User: What surface of the target does this binder cover?

Expert: The target is a PaaI family thioesterase from Lolliginicoccus. The binder, a 92-residue helical miniprotein, covers a helix near its N-terminus and some neighbouring loops. All structures and outcomes here are computed predictions, not measurements.

User: These are the sequences.

Target: MPPIDTDQPRTRSIINAFIQQSIPAVPRLGIEVVELREGRAVSALPLEGNANHFGAMYAGSLFCAGELLAGVLVAPSFDFAAYYPTVKHLAIDYLRPARTDVLATAELDTTTLERMRADVTAQGRASWQLDVEITDTSGEIVATMSGECQVRSWT

Starting binder: NSVIKEVEKGDDKIVSALFSLFQLFSKQKPELSGEIGGKFFMALLLAEAAEENGEDNSDLKKALKEILKIIEKNGIAPTEEDEEILRKFIES

The predicted pose of the binder on its target:
């Protein structure tokens, strides 16, 4: 697999163009992937266009920004020509109102990725836990997510 | 929308042809777009790596051949320009 390095502006543009073409809801909400590398993904969600009638971030938009990371986070580590990501369960806790743009951040450590590669080799699938932190521009956590995801073989 | 326009403005004819072809496939065969989408994604990454680093093109040519087989099998007719760009590259 070619490495993914979003420090390269062209690479970041290609990844976001693919996501936006594949999932029309993503550009409608203004969600963009702003970091992606093996074991780390960050999406950005603007407050503009996503505010509720109180001026805080719409809860559904927060969920979408984090849920996107279920597929995005594993893209650097699994060949999507052969595998696809799924979400089995995903829950969100809304901790405080978000009144700025937000970032959703998810990580996977090397040990987990190694276990997932072994499971995919042995069984054609791997389950893993997604944990997301959603932070405002001050760095405060406004929501957290946790869920069960899979990477599965097409065949 | 503006991110898609930025990618389409790029010099890389292979990347532009791939996005155009993926868009066409997704419109005509939406039920298969998830499955083929992964192949387009990998081809896009390979095309970017080849342009940026001058890497060996053999993996990219293989990916493009597979995509063109799937397109033909499903009765998708790319533009003559896009098909010429991709086939000329494969044969180079």
């Amino acid at each position: 697999m070619p490495p993914i390095d979003t420090d390269q502006p062209r690479t970041r543009s290609i990844i976001n163009a693919f996501i936006q073409q594949s999932i029309p809801a993503v550009p409608r909400l203004g969600i963009e992937v702003v970091e992606l590398r093996e074991g780390r993904a960050v999406s950005a969600l603007p407050l503009e266009g996503n505010a509720n009638h109180f001026g805080a971030m719409y809860a559904g938009s927060l969920f979408c920004a984090g849920e996107l990371l279920a597929g995005v986070l594993v893209a650097p580590s699994f060949d999507f020509a052969a595998y696809y990501p799924t979400v089995k369960h995903l829950a969100i806790d809304y901790l405080r109102p978000a009144r700025t743009d937000v970032l959703a951040t998810a990580e996977l450590d090397t040990t987990t990725l190694e276990r997932m590669r072994a499971d995919v080799t042995a069984q054609g699938r791997a389950s893993w836990q997604l944990d997301v932190e959603i932070t405002d521009t001050s760095g405060e956590i406004v929501a957290t997510m946790s869920g069960e995801c899979q990477v599965r073989s097409w065949t | 929308n503006s991110v898609i326009k930025e990618v389409e403005k790029g010099d890389d004819k292979i990347v532009s042809a791939l996005f155009s072809l993926f868009q066409l496939f997704s419109k005509q065969k939406p039920e298969l777009s998830g499955e083929i989408g992964g192949k387009f994604f990998m081809a896009l990454l390979l095309a970017e790596a080849a342009e940026e680093n001058g890497e060996d093109n053999s993996d990219l040519k293989k990916a493009l051949k597979e995509i063109l087989k799937i397109i033909e099998k499903n009765g998708i007719a790319p533009t003559e320009e896009d098909e010429e760009i991709l086939r000329k590259f494969i044969e180079s």

Does aspartate in place of the binder's Glu52 leave predicted affinity intact?

Expert: Yes, it is about the same. Glu52, in helix 3, rests against the target's Gln8, which the shorter aspartate only grazes, suggesting that this contact matters little. The starting design stays.

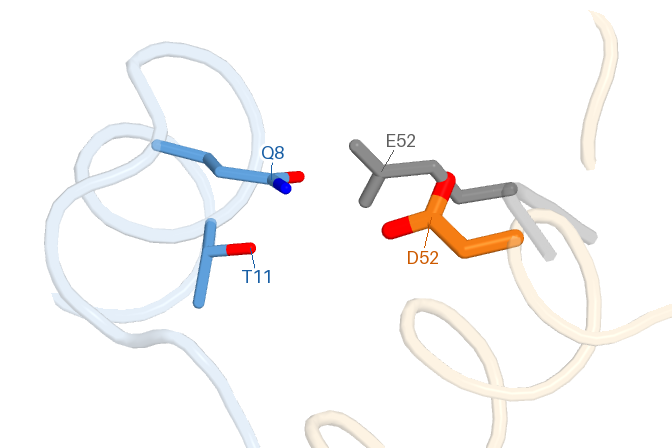
Aspartate in place of Glu52 near the target's Gln8 and Thr11, with the old side chain gray, the new one orange and target residues blue. Throughout, dashed lines are the polar contacts of just the one model drawn; the discussion ignores those that don't recur across predictions.

User: Does the mutant with phenylalanine in place of Glu55 retain less predicted affinity than the start?

Expert: No, it holds more. Neither side chain at this loop position touches the target steadily, and although contacts shift elsewhere, they don't clearly explain the gain. This becomes the best design so far, and Phe55 is carried forward.

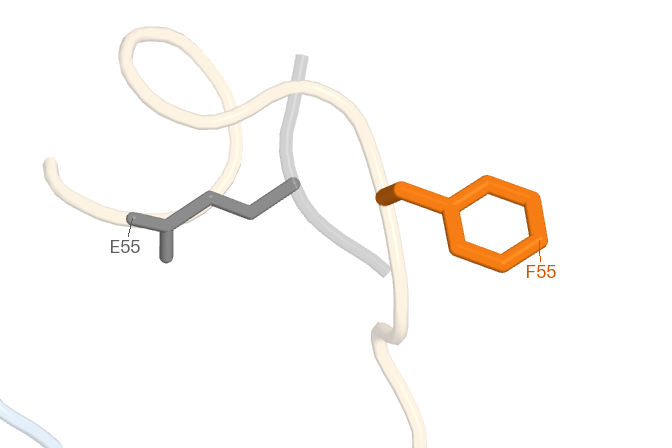
Phenylalanine in place of Glu55, with no target residue close enough to draw.

User: Is predicted binding preserved with methionine in place of Ile4, tryptophan in place of Gly34, threonine in place of Glu52 and tyrosine in place of Asp59?

Expert: No, it's reduced. Trp34 in helix 3 reaches the target's Tyr84 and Trp154, and Tyr59 in helix 4 meets its Met1 and Pro2. But in helix 1, Met4 largely loses isoleucine's hold on the target's Ala17 and Gln20. That may outweigh the additions, though no swap is isolated.

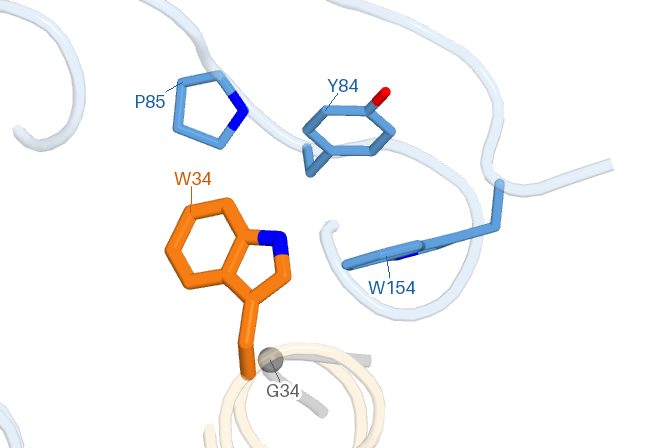
Tryptophan in place of Gly34, near the target's Tyr84, Pro85 and Trp154.

User: Can you tell me whether lysines in place of Asn1 and Gln23, with arginines in place of Leu44 and Glu51, damage the interface?

Expert: Yes, binding likely suffers badly, and the model finds no reliable placement for the binder. The original residues hydrogen-bond to the target's Gln20 and Gln21, cover its Ile14 and form a salt bridge with its Arg10, respectively. Positive charge beside a greasy patch or an arginine could be costly, but the blame can't be divided.

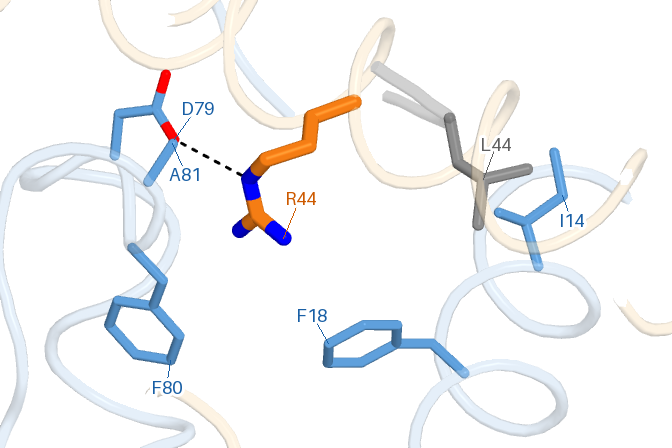
Arginine in place of Leu44, with the target's Ile14, Phe18 and Phe80 among the residues shown.

User: Does tyrosine in place of Phe19 leave affinity intact?

Expert: No, predicted affinity drops. This helix 2 ring still lies against the target's Ala17 and Gln21, and its hydroxyl adds a hydrogen bond to the Ala17 backbone. Perhaps that bond doesn't repay the cost of stripping water from the hydroxyl.

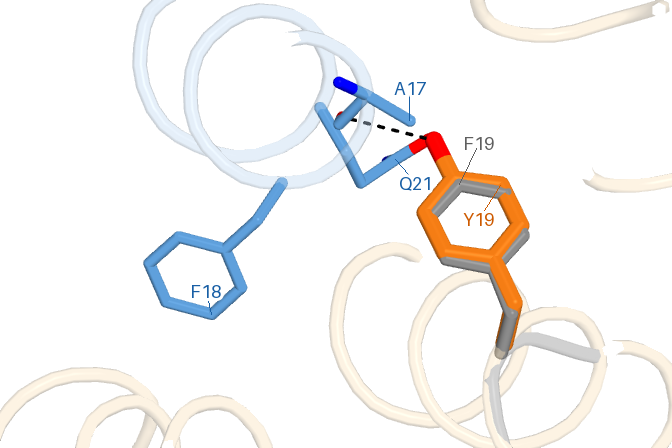
Tyrosine in place of Phe19, beside the target's Ala17, Phe18 and Gln21.

User: Does the mutant with leucine in place of Glu48 retain less affinity than the best design so far?

Expert: Yes, it is predicted to retain far less. From helix 3, leucine still touches the target's Thr11 and Ile14, but glutamate's salt bridge to Arg10 is gone, and some helix 1 contacts slip. The charge pair is probably the main loss.

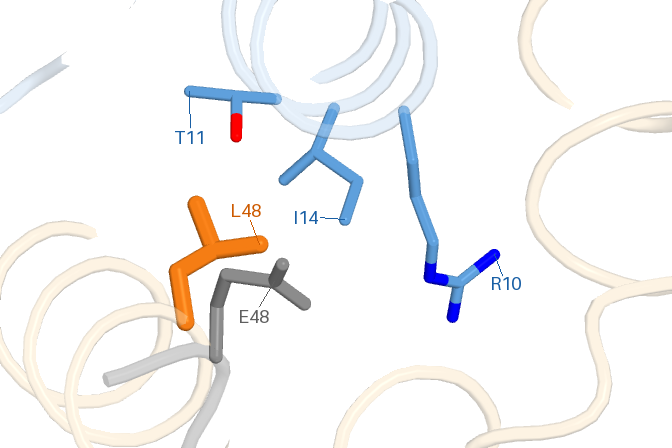
Leucine in place of Glu48, facing the target's Arg10, Thr11 and Ile14.

User: Is binding preserved with arginine in place of Val3, methionine in place of Ile4, and tyrosines in place of Glu35 and Met42?

Expert: No, it's sharply reduced in the prediction. Both helix 1 positions lose their steady contact with the target's helix. In helix 3, Tyr35 keeps glutamate's contact with the target's Trp154, while Tyr42 misses the Phe80 and Ala81 that methionine reaches. Any of these losses could contribute.

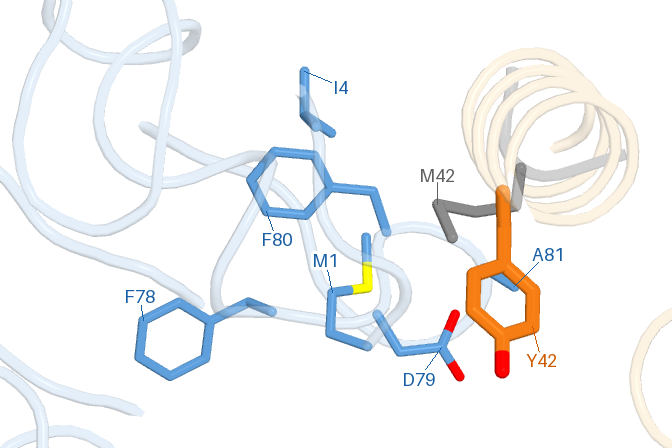
Tyrosine in place of Met42, near the target's Met1, Asp79, Phe80 and Ala81.

User: Would leucine in place of Val15 damage the interface?

Expert: Yes, binding likely suffers greatly. Both side chains reach from helix 2 to the target's Ile14, but with leucine the binder's Val7 loses that residue, and other helix 1 contacts go too. The extra bulk may push helix 1 out of position.

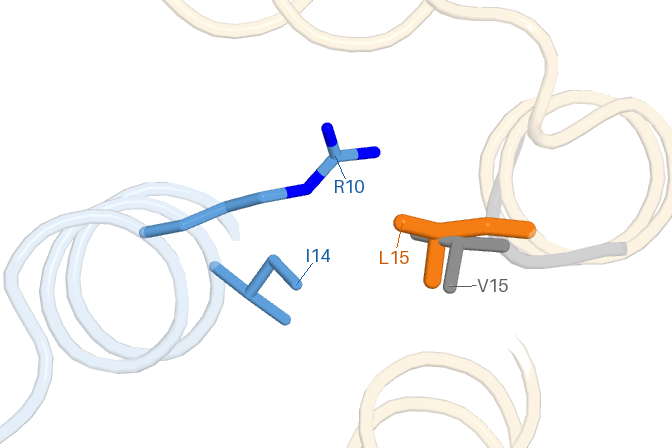
Leucine in place of Val15, near the target's Arg10 and Ile14.

User: Is affinity left intact by alanine in place of Val3, leucine in place of Phe19, glutamine in place of Phe41 and tyrosine in place of Glu48?

Expert: No, predicted affinity falls steeply, and no dependable complex emerges. Among other things, the swaps remove the charge that pairs with the target's Arg10 and the helix 3 ring lying against its Ile15, Phe18, Ala75 and Phe80. Losing Glu48 may be enough, given the leucine mutant there, so Phe41's share is unknown.

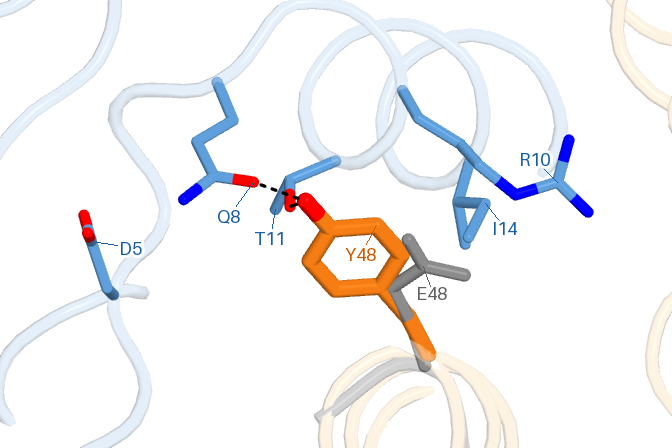
Tyrosine in place of Glu48, near the target's Arg10, Thr11 and Ile14.

User: Does the mutant with tryptophan in place of Lys39 retain less affinity?

Expert: Yes, less is predicted. Tryptophan touches the target's Ala81 from helix 3, as lysine does, but the binder's Met42 loses its own contact there. The large ring may crowd its neighbour without finding a new partner.

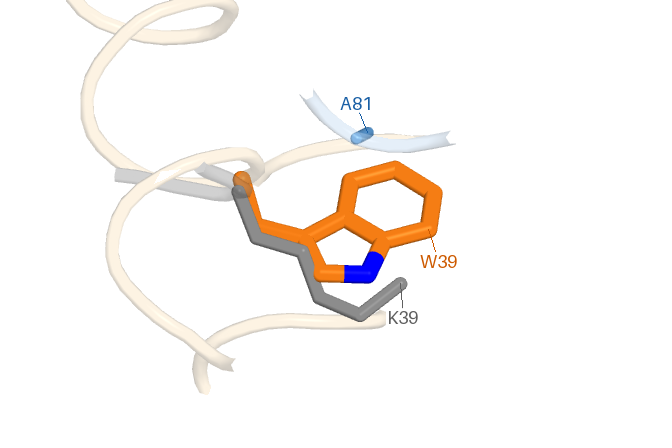
Tryptophan in place of Lys39, beside the target's Ala81.

User: Is binding preserved with alanine in place of Val15?

Expert: No, modelled binding is reduced. Alanine makes no steady contact with the target's Ile14. Since leucine fares even worse, the space seems sized for valine.

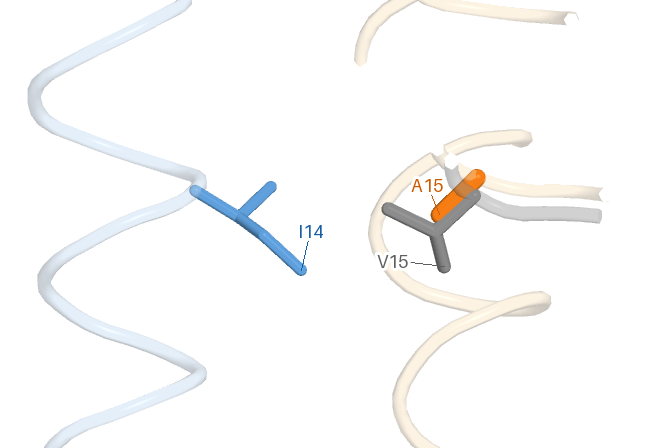
Alanine in place of Val15, opposite the target's Ile14.

User: Can you tell me whether aspartate in place of Glu51 damages the interface?

Expert: Yes, binding likely suffers. The charge is unchanged, but the salt bridge from this helix 3 position to the target's Arg10 disappears. Aspartate, one carbon shorter, apparently cannot reach.

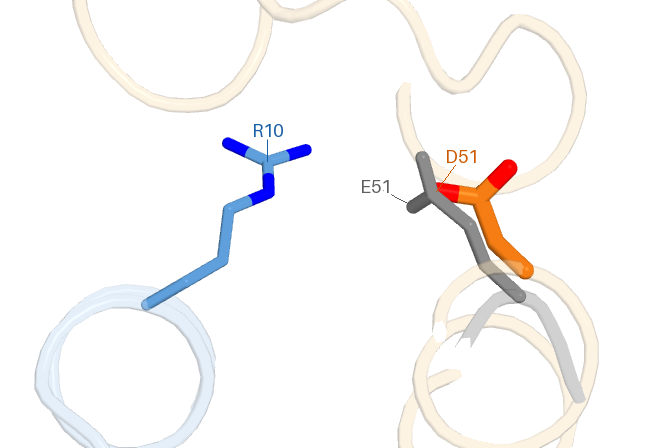
Aspartate in place of Glu51, opposite the target's Arg10.

User: Does leucine in place of Val3 leave affinity intact?

Expert: No, predicted affinity drops heavily. Valine sits against the target's Ser13 and Asn16, whereas leucine shifts to Asn16 and Ala17. The binder's Ile4 and Val7 lose contacts as well, so leucine's shape may unseat helix 1.

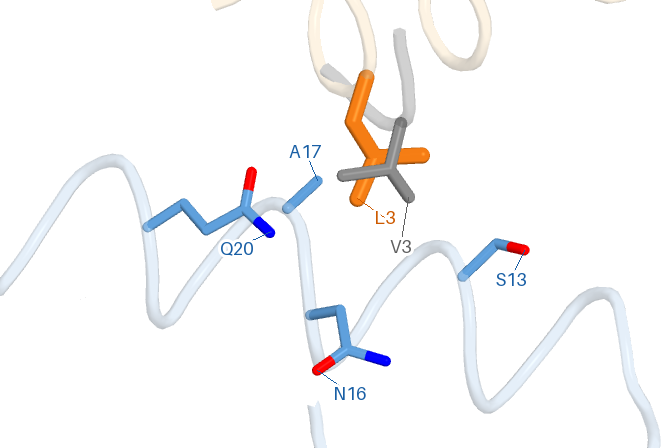
Leucine in place of Val3, near the target's Ser13, Asn16, Ala17 and Gln20.

User: Does the mutant with tyrosine in place of Val3, methionine in place of Ile4, asparagine in place of Asp12 and alanine in place of Leu24 retain less affinity?

Expert: No, it is predicted to retain about the same. Tyr3 spreads along the target's helix and hydrogen-bonds to its Glu32, so size alone is unlikely to be leucine's problem. Met4 loses the target's Gln20, while positions 12 and 24 make little or no contact. Gains and losses may cancel, and the best design so far still differs from the start only by Phe55.

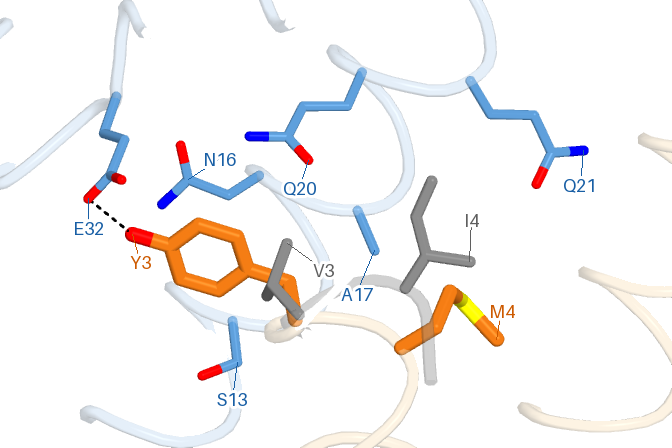
Tyrosine in place of Val3 and methionine in place of Ile4, near the target's Ser13, Ala17, Gln20 and Glu32.

User: Is binding preserved with leucine in place of Ile4, phenylalanines in place of Glu6 and Leu45, and tyrosine in place of Phe22?

Expert: No, predicted binding is greatly reduced. Phe6 in helix 1 gains the target's Arg10, Ser13 and Ile14, and Tyr22 in helix 2 hydrogen-bonds to its Ser22. However, Leu4 loses steady contact, and Phe45 in helix 3 misses the target's Ile15. The new contacts may displace better ones, though no single swap can be blamed.

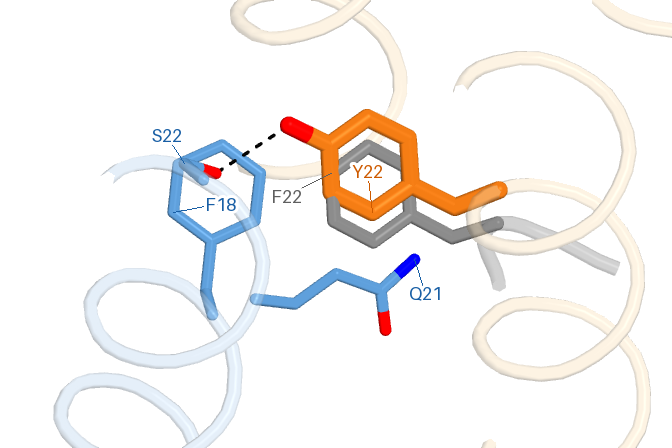
Tyrosine in place of Phe22, near the target's Phe18, Gln21 and Ser22.

User: Would serine in place of Asn1, tyrosine in place of Val3, threonine in place of Ser26 and glutamine in place of Met42 damage the interface?

Expert: No, they likely benefit binding. Tyr3 again bonds to the target's Glu32, now with the binder's Ile4 retained, and Thr26 in helix 2 turns a glancing contact with the target's Gln21 into a hydrogen bond. Ser1 gives up a bond to the target's Gln20, and Gln42 keeps Asp79 and Ala81 but loses Met1 and Phe80. The new bonds plausibly help, but credit belongs to the set, which is carried forward.

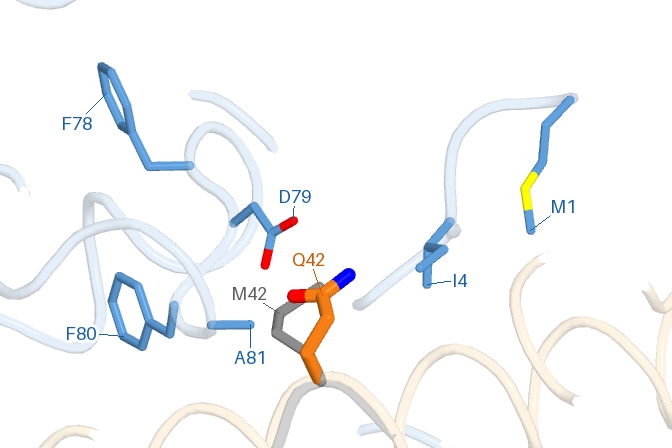
Glutamine in place of Met42, near the target's Met1, Asp79, Phe80 and Ala81.

User: Which design is best overall?

Expert: That last mutant, which is predicted to bind better than the start and has a confidently modelled interface. It carries Ser1, Tyr3, Thr26, Gln42 and Phe55, which now touches the target's Pro2.

Final binder: SSYIKEVEKGDDKIVSALFSLFQLFTKQKPELSGEIGGKFFQALLLAEAAEENGFDNSDLKKALKEILKIIEKNGIAPTEEDEEILRKFIES

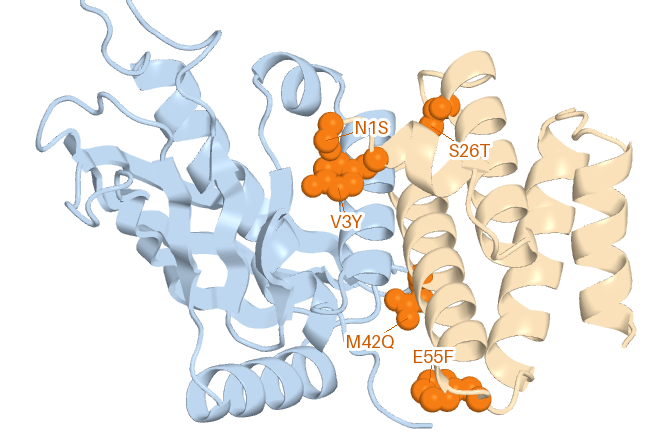
The final complex, with the target pale blue, the binder pale orange and side chains that differ from the start as orange spheres.

User: What does this target want from a binder?

Expert: The predictions favor a close nonpolar fit along its helix, with valine at binder position 15 against Ile14 and phenylalanine at 19 against Ala17 and Gln21. They also favor glutamates at 48 and 51, supplying both charge and reach toward the target's Arg10.

The binder's Ile4, Phe22, Phe41 and Leu45 extend the nonpolar face, though they change only in groups. The same caution applies to Tyr3 and Thr26, which bond to the target's Glu32 and Gln21.

The predictions argue against leucine at 3, 15 or 48, alanine at 15, tyrosine at 19, tryptophan at 39 and aspartate at 51. They favor added contacts only where the existing fit survives.